# Replacing side chains in a minibinder against a DUF4440 protein

The target is a DUF4440 domain-containing protein from Chitinibacteraceae.

Target sequence: MQTANLLDQLRTAEVRLHGTQIRQDHEQLCQLLHANFVEIGRTGLQFDRANIIEALKVETPYRVWSQDYELQVFSPELVLLRYKSAKLLDDDQLANCAVRSSIWKLEAENWQMIFHQGTAIEAFKKTQNYS

Starting binder sequence: MIKILAIFYDENGKPNVIYEEADPENDESIRRALEKIVEKAKNAEHVKVYALKEDGESLTKEELPSVFVEVLGGIKAEIILDKDPFEEELDLF

The structures and binding effects described here may be plausible, but all are computed rather than measured.

## 1. Ile18 to Leu

The first mutant changes binder Ile18 to Leu, and the predicted effect is neutral. This position on the binder's second strand only grazes target Glu54 with either isomer, so there seems to be little to gain or lose. The starting sequence remains the working design.

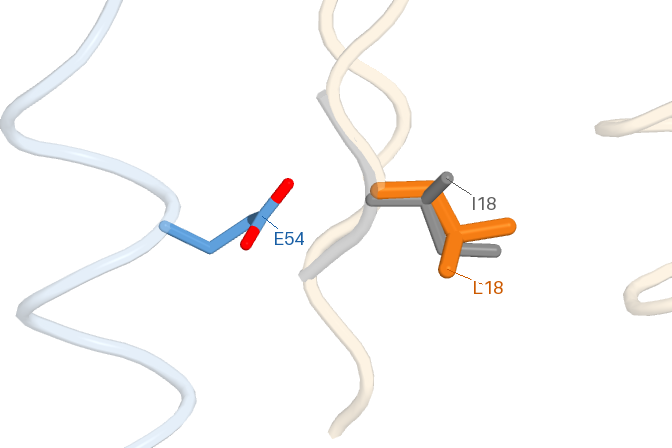
Ile18 to Leu beside target Glu54, with the old side chain in gray, the new one in orange and the target in blue. Dashes in these pictures mark polar contacts in a single prediction; the description keeps to bonds found in a majority of the models.

## 2. Pro15 to Tyr

Changing Pro15 to Tyr, on the same strand, is computed to be unfavorable. Proline rests against target Gln46, whereas tyrosine lies on Leu45 and Phe47 and makes a backbone hydrogen bond to Asn51. Binder Leu92 and Phe93 also gain contacts, but binder Glu89 loses its hydrogen bonds to target Arg42 and Thr43. Fitting in the large ring may shift other parts of the interface. Proline stays.

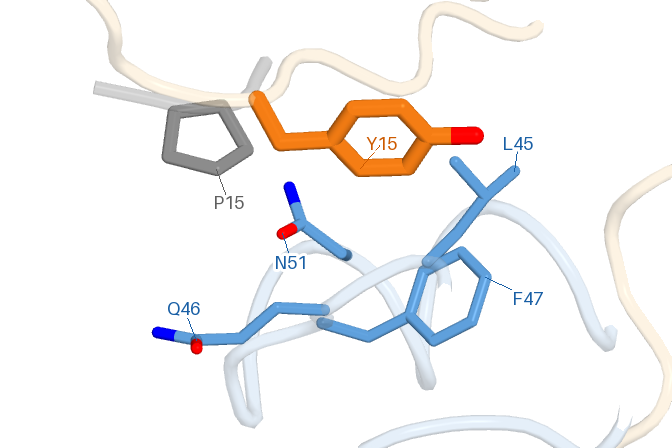
Pro15 to Tyr, with target Leu45, Gln46, Phe47 and Asn51.

## 3. Leu52 to Met and Phe93 to His

A mutant combining Leu52 to Met with Phe93 to His scores below the working design and is dropped. Phe93, the binder's last residue, sits in a largely hydrophobic target pocket formed by Leu17, Leu33, Phe37, Ile52, Met113 and His116. Histidine forms a hydrogen bond to His116 but loses touch with Leu17, Leu33, Phe37 and Ile52. On the third strand, Met52 makes fuller contact with target Val58 than leucine does. A polar ring in an oily pocket is the likelier problem, although neither replacement is tested alone.

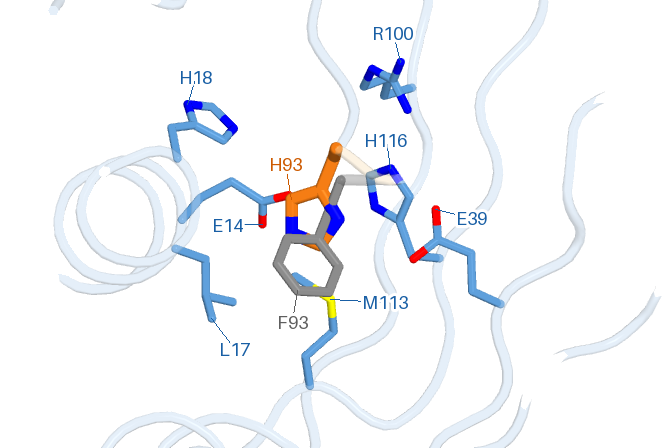
Phe93 to His, with target residues including Leu17, His18, Met113 and His116.

## 4. Pro15 to Ile and Leu64 to Val

For Pro15 to Ile together with Leu64 to Val, the predicted effect is positive. Ile15 exchanges proline's contact with target Gln46 for the nonpolar side chains of Leu45 and Phe47. Tyrosine reaches this patch too, but the more compact isoleucine does so without costing binder Glu89 its hydrogen bonds. Loop position 64 has no lasting contact with the target before or after, though an indirect contribution cannot be excluded. Both replacements enter the working design.

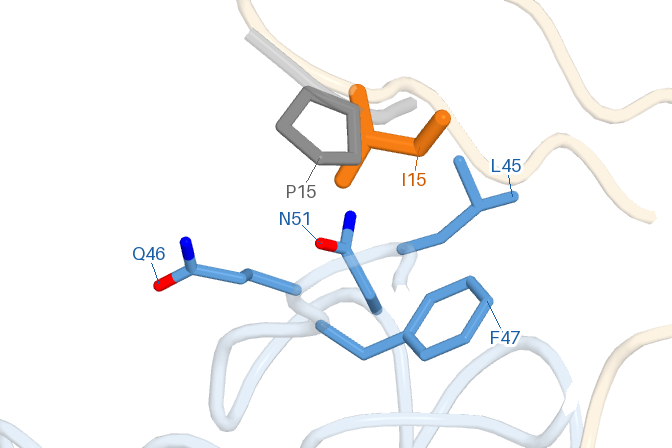
Pro15 to Ile, with target Leu45, Gln46, Phe47 and Asn51.

## 5. Glu89 to Thr and Leu92 to Lys

Pairing Glu89 to Thr with Leu92 to Lys is computed to be strongly unfavorable. In the binder's tail, Leu92 nestles against target Glu39, Ile52 and Leu56. Lysine keeps the hydrophobic neighbors and forms a salt bridge with target Glu59, but brings its positive charge close to Arg23. In the third helix, Thr89 touches target Thr43 and Leu45 while losing the backbone bond to Arg42. Binder Asp91 also ends up near the like-charged target Glu39. Repulsion may outweigh the new salt bridge, and neither replacement is kept.

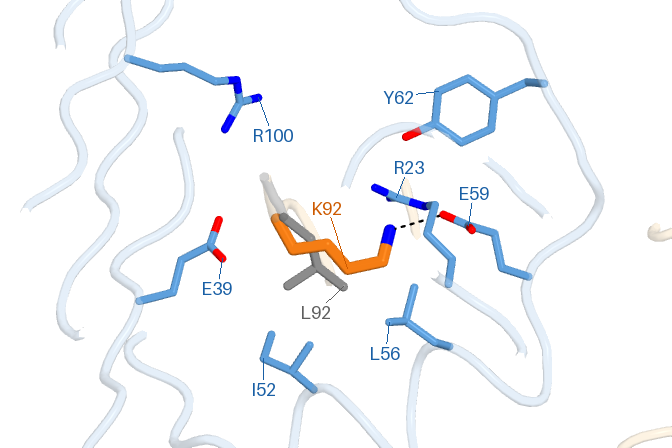
Leu92 to Lys, with target residues including Arg23, Ile52, Leu56 and Glu59.

## 6. Tyr19 to Leu

Tyr19 to Leu has a negative predicted effect. Both side chains reach from the second strand to target Glu54, Lys57 and Val58, but the mutant lacks the backbone hydrogen bond to Glu54. This suggests that leucine seats the strand a little differently, at a cost that a new bond from binder Lys3 to the target Lys57 backbone does not repay. The working design keeps tyrosine.

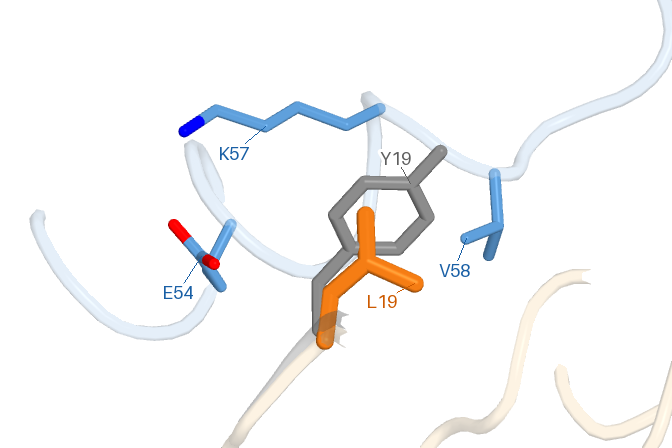
Tyr19 to Leu, with target Glu54, Lys57 and Val58.

## 7. Val17 to Met and Leu90 to Trp

With Val17 to Met and Leu90 to Trp, the mutant scores far below the working design. Val17, on the second strand, fits among target Phe47, Asn51, Glu54 and Ala55, and methionine loses the Glu54 contact. In the tail, Trp90 meets the same Phe47 and Ala55 as leucine, while binder Glu89 loses its bonds to target Arg42 and Thr43. Enlarging both side chains over one shared patch may overcrowd it. The pair is discarded.

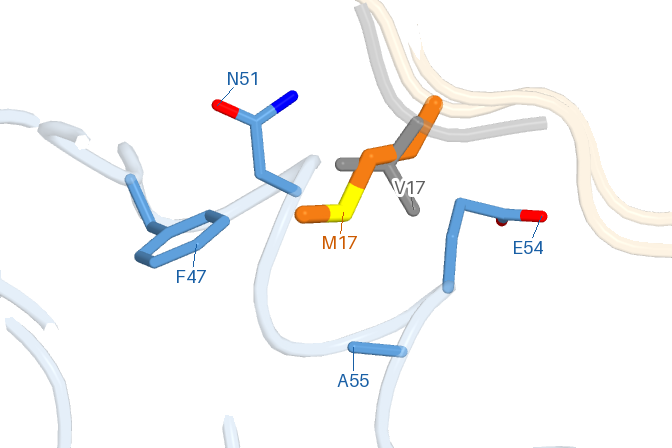
Val17 to Met, with target Phe47, Asn51, Glu54 and Ala55.

## 8. Val17 to Asn and Gly56 to His

The predicted effect of Val17 to Asn plus Gly56 to His is strongly negative, so neither is retained. Asn17 forms hydrogen bonds with target Asn51 but leaves Phe47, Glu54 and Ala55. His56, in a loop, adds hydrogen bonds along target Val58, Glu59 and Thr60, while binder Glu89 and Asp91 lose some of theirs. Polar groups must shed water before bonding to a partner, so the new bonds may be poor compensation for lost hydrophobic contact.

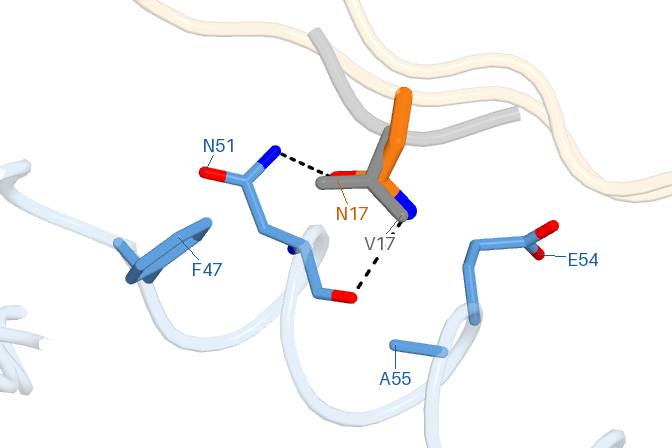
Val17 to Asn, with target Phe47, Asn51, Glu54 and Ala55.

## 9. Lys14 to Tyr and Ile15 to Asn

The neighboring replacements Lys14 to Tyr and Ile15 to Asn are computed to be highly unfavorable. Tyr14 leans on target Gln46 but gives up lysine's salt bridge to Asp48. Asn15 gains hydrogen bonds to target Gln46 and Asn51, yet sets a polar amide against Leu45 and Phe47. Binder Tyr19 and Glu89 lose hydrogen bonds as well. The missing charge pair, the polarity mismatch or both could be responsible, and the working design is unchanged.

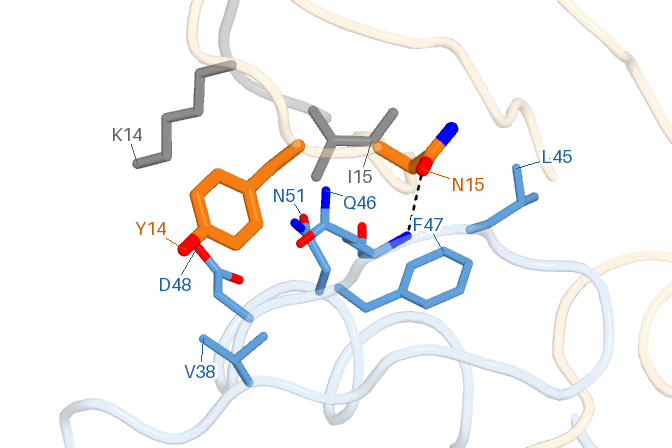
Lys14 to Tyr and Ile15 to Asn, with target residues including Leu45, Gln46, Phe47 and Asp48.

## 10. Leu5 to Tyr and Leu52 to Lys

Combining Leu5 to Tyr with Leu52 to Lys gives a mutant that scores far below the working design. Both leucines touch target Val58. Tyr5, on the first strand, keeps that contact and bonds to the Val58 backbone, but Lys52 finds no stable partner. Binder Lys3 also leaves Val58, and binder Val17 loses target Asn51 and Glu54. A charge probably suits this nonpolar spot poorly, though tyrosine's bulk may contribute. Both leucines stay.

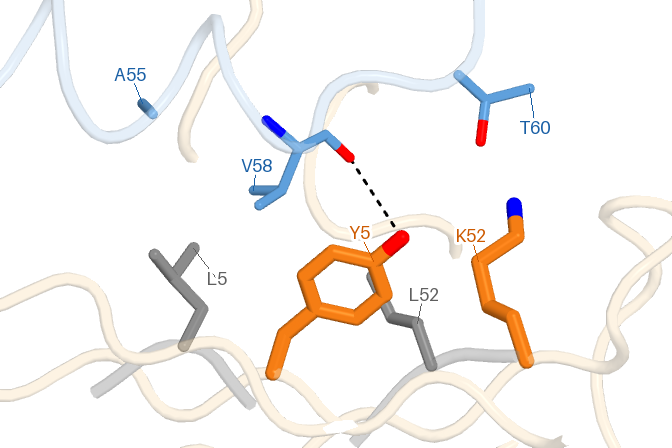
Leu5 to Tyr and Leu52 to Lys, with target Ala55, Val58 and Thr60.

## 11. Ser58 to Pro

Changing binder Ser58 to Pro is computed to be favorable, and proline joins the working design. Neither residue has a persistent contact with the target, so contacts do not explain the gain. Proline restricts backbone rotation and might steady the loop it occupies.

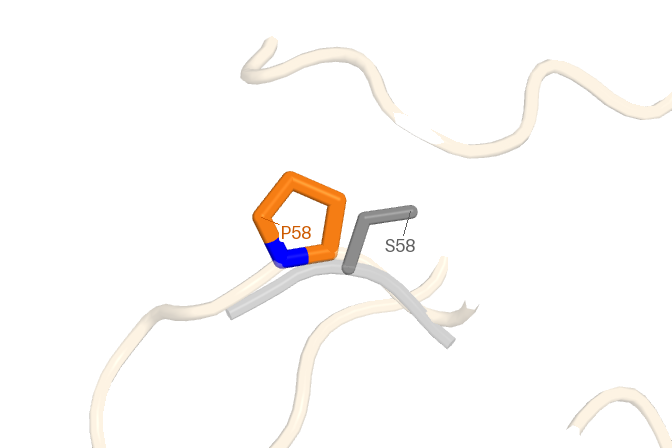
Binder Ser58 to Pro, with no target residue near enough to draw.

## 12. Tyr19 to Val and Leu52 to Phe

The mutant carrying Tyr19 to Val and Leu52 to Phe scores above the working design and takes its place. Val19 still touches target Glu54, Lys57 and Val58, though without the backbone bond to Glu54, and Phe52 presents a broader nonpolar surface to Val58. Elsewhere, binder Phe86 gains target Ala55 and binder Glu87 forms a salt bridge with target Lys87, while binder Leu5, Val17 and Glu89 give up some interactions.

Leucine at position 19 loses the same backbone bond and is computed to be unfavorable alone. The difference could lie in valine's preference for strands, in the ring at position 52, or in their combination.

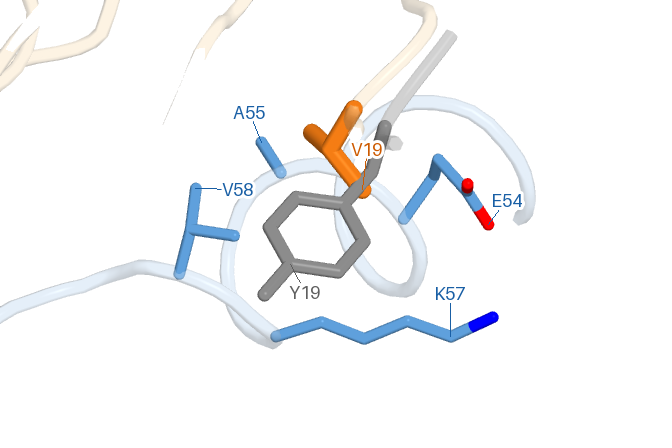
Tyr19 to Val, with target Glu54, Ala55, Lys57 and Val58.

## 13. Phe86 to Leu and Glu88 to Gln

In the third helix, Phe86 to Leu and Glu88 to Gln together have a strongly negative predicted effect and are set aside. Leu86 meets the same target residues as phenylalanine, Ala55, Val58 and Glu59, and position 88 remains at the fringe near target Arg42. The salt bridge from binder Glu87 to target Lys87 disappears, while the strands gain contacts. These shifts do not clearly account for so large a drop. Leucine may fill the space less completely, or the charge of Glu88 may matter at a distance.

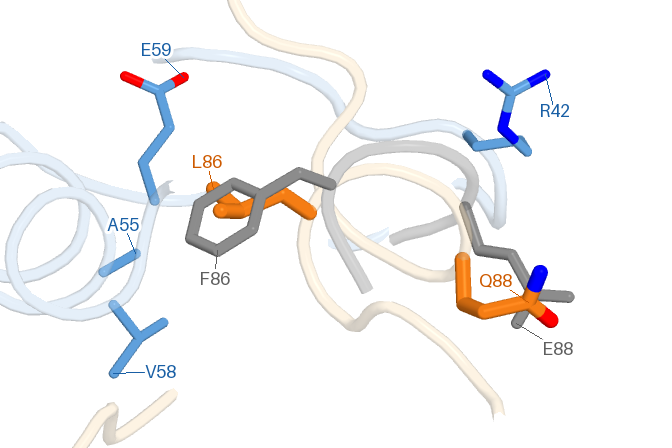
Phe86 to Leu and Glu88 to Gln, with target Arg42, Ala55, Val58 and Glu59.

## 14. Ile18 to Leu

Ile18 to Leu, now in a different background, scores about level with the working design. Neither isomer holds a contact with the target, which fits the lack of effect. Isoleucine is retained.

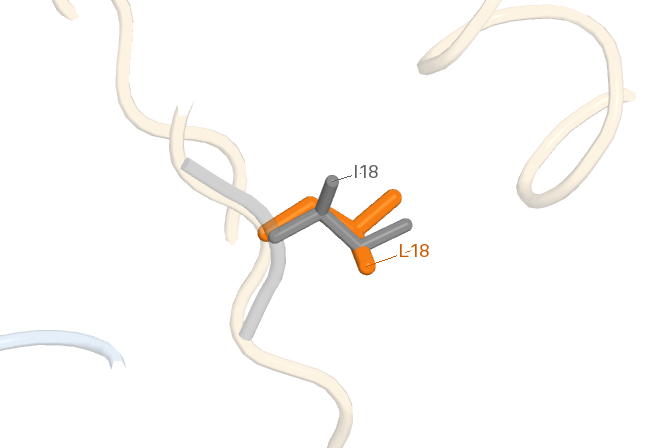
Ile18 to Leu, with no target residue near enough to draw.

## 15. Val17 to Lys and Leu92 to Trp

Val17 to Lys with Leu92 to Trp is computed to be very unfavorable and is not adopted. The mutant cannot be placed reliably on the target, so only the old contacts offer clues. Lysine would bring a charge to the site where valine meets target Phe47, Asn51 and Ala55, and tryptophan may be too large for leucine's space beside target Ile52 and Leu56.

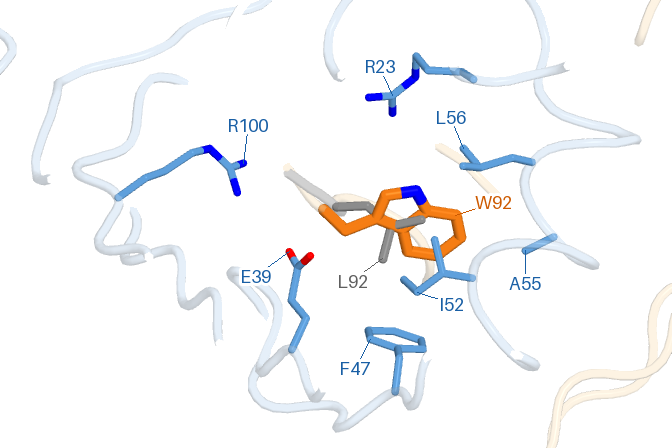
Leu92 to Trp, with target residues including Glu39, Ile52, Leu56 and Arg100.

## 16. Leu5 to Phe and Asp91 to Asn

For Leu5 to Phe and Asp91 to Asn, the predicted effect is positive, and both pass into the working design. Phe5 settles against target Ala55, which leucine only brushes. In the tail, Asp91 forms salt bridges with target Arg42 and Arg100. Asparagine gives these up, but lies against Arg42 and Gly118 and forms hydrogen bonds with Arg100 and the Gly118 backbone. Unlike a carboxylate, its amide can both donate and accept, which may suit this site. Binder Ile7, Val17 and Val19 gain interactions as Glu87 and Glu89 lose some, and the credit cannot be divided between the replacements.

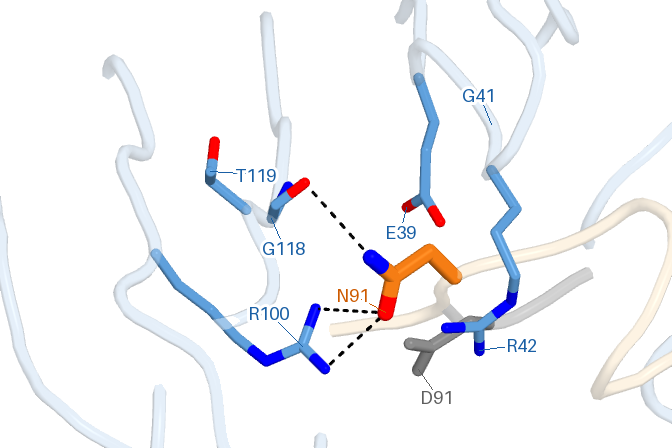
Asp91 to Asn, with target residues including Glu39, Arg42, Arg100 and Gly118.

## 17. Leu92 to Ile

Leu92 to Ile is computed to be about neutral. Isoleucine preserves the contacts with target Ile52 and Leu56 and the backbone hydrogen bonds to Glu39 and Arg100, suggesting that either branching pattern fits. The working design keeps leucine.

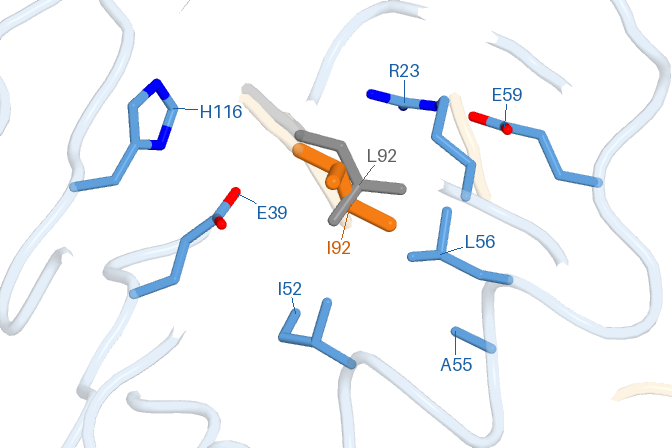
Leu92 to Ile, with target residues including Glu39, Ile52 and Leu56.

## The final design

The best design overall is mutant 16, which scores far above the starting binder and has a confidently predicted interface. It carries Leu5 to Phe, Pro15 to Ile, Tyr19 to Val, Leu52 to Phe, Ser58 to Pro, Leu64 to Val and Asp91 to Asn.

Final binder sequence: MIKIFAIFYDENGKINVIVEEADPENDESIRRALEKIVEKAKNAEHVKVYAFKEDGEPLTKEEVPSVFVEVLGGIKAEIILDKDPFEEELNLF

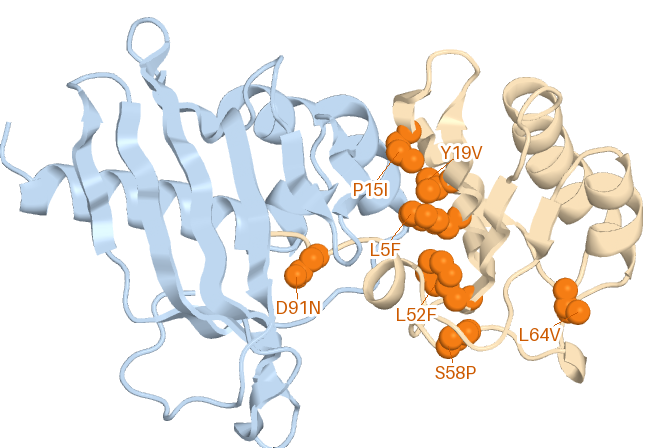
The final complex, with the target in pale blue, the binder in pale orange and side chains that differ from the start as orange spheres.

## What the predictions favor

On the binder's strands, the predictions favor nonpolar side chains sized to their sites. Compact, branched Ile15 and Val17 cover the target patch around Leu45, Phe47 and Ala55. Val19 and the rings of Phe5 and Phe52, joined by Phe86 from the third helix, cover the target helix around Ala55 and Val58. Away from the interface, proline is favored at binder position 58.

In the tail, the predictions favor phenylalanine at position 93 for the hydrophobic pocket, leucine or isoleucine at 92, and the original leucine at 90. Backbone hydrogen bonds tie this stretch to target Arg23, Glu39, Arg42 and Arg100. A neutral amide serves well at position 91, at least alongside Phe5.

The choices to avoid, mostly inferred from paired replacements, are polar or charged side chains at binder positions 15, 17, 52, 92 and 93, and extra bulk at 17, 90 and 92. Shrinking Phe86 or removing the charges of Lys14 and Glu88 also looks risky. In these predictions, added hydrogen bonds repeatedly fail to rescue a mutant that puts a polar group on one of the target's hydrophobic patches.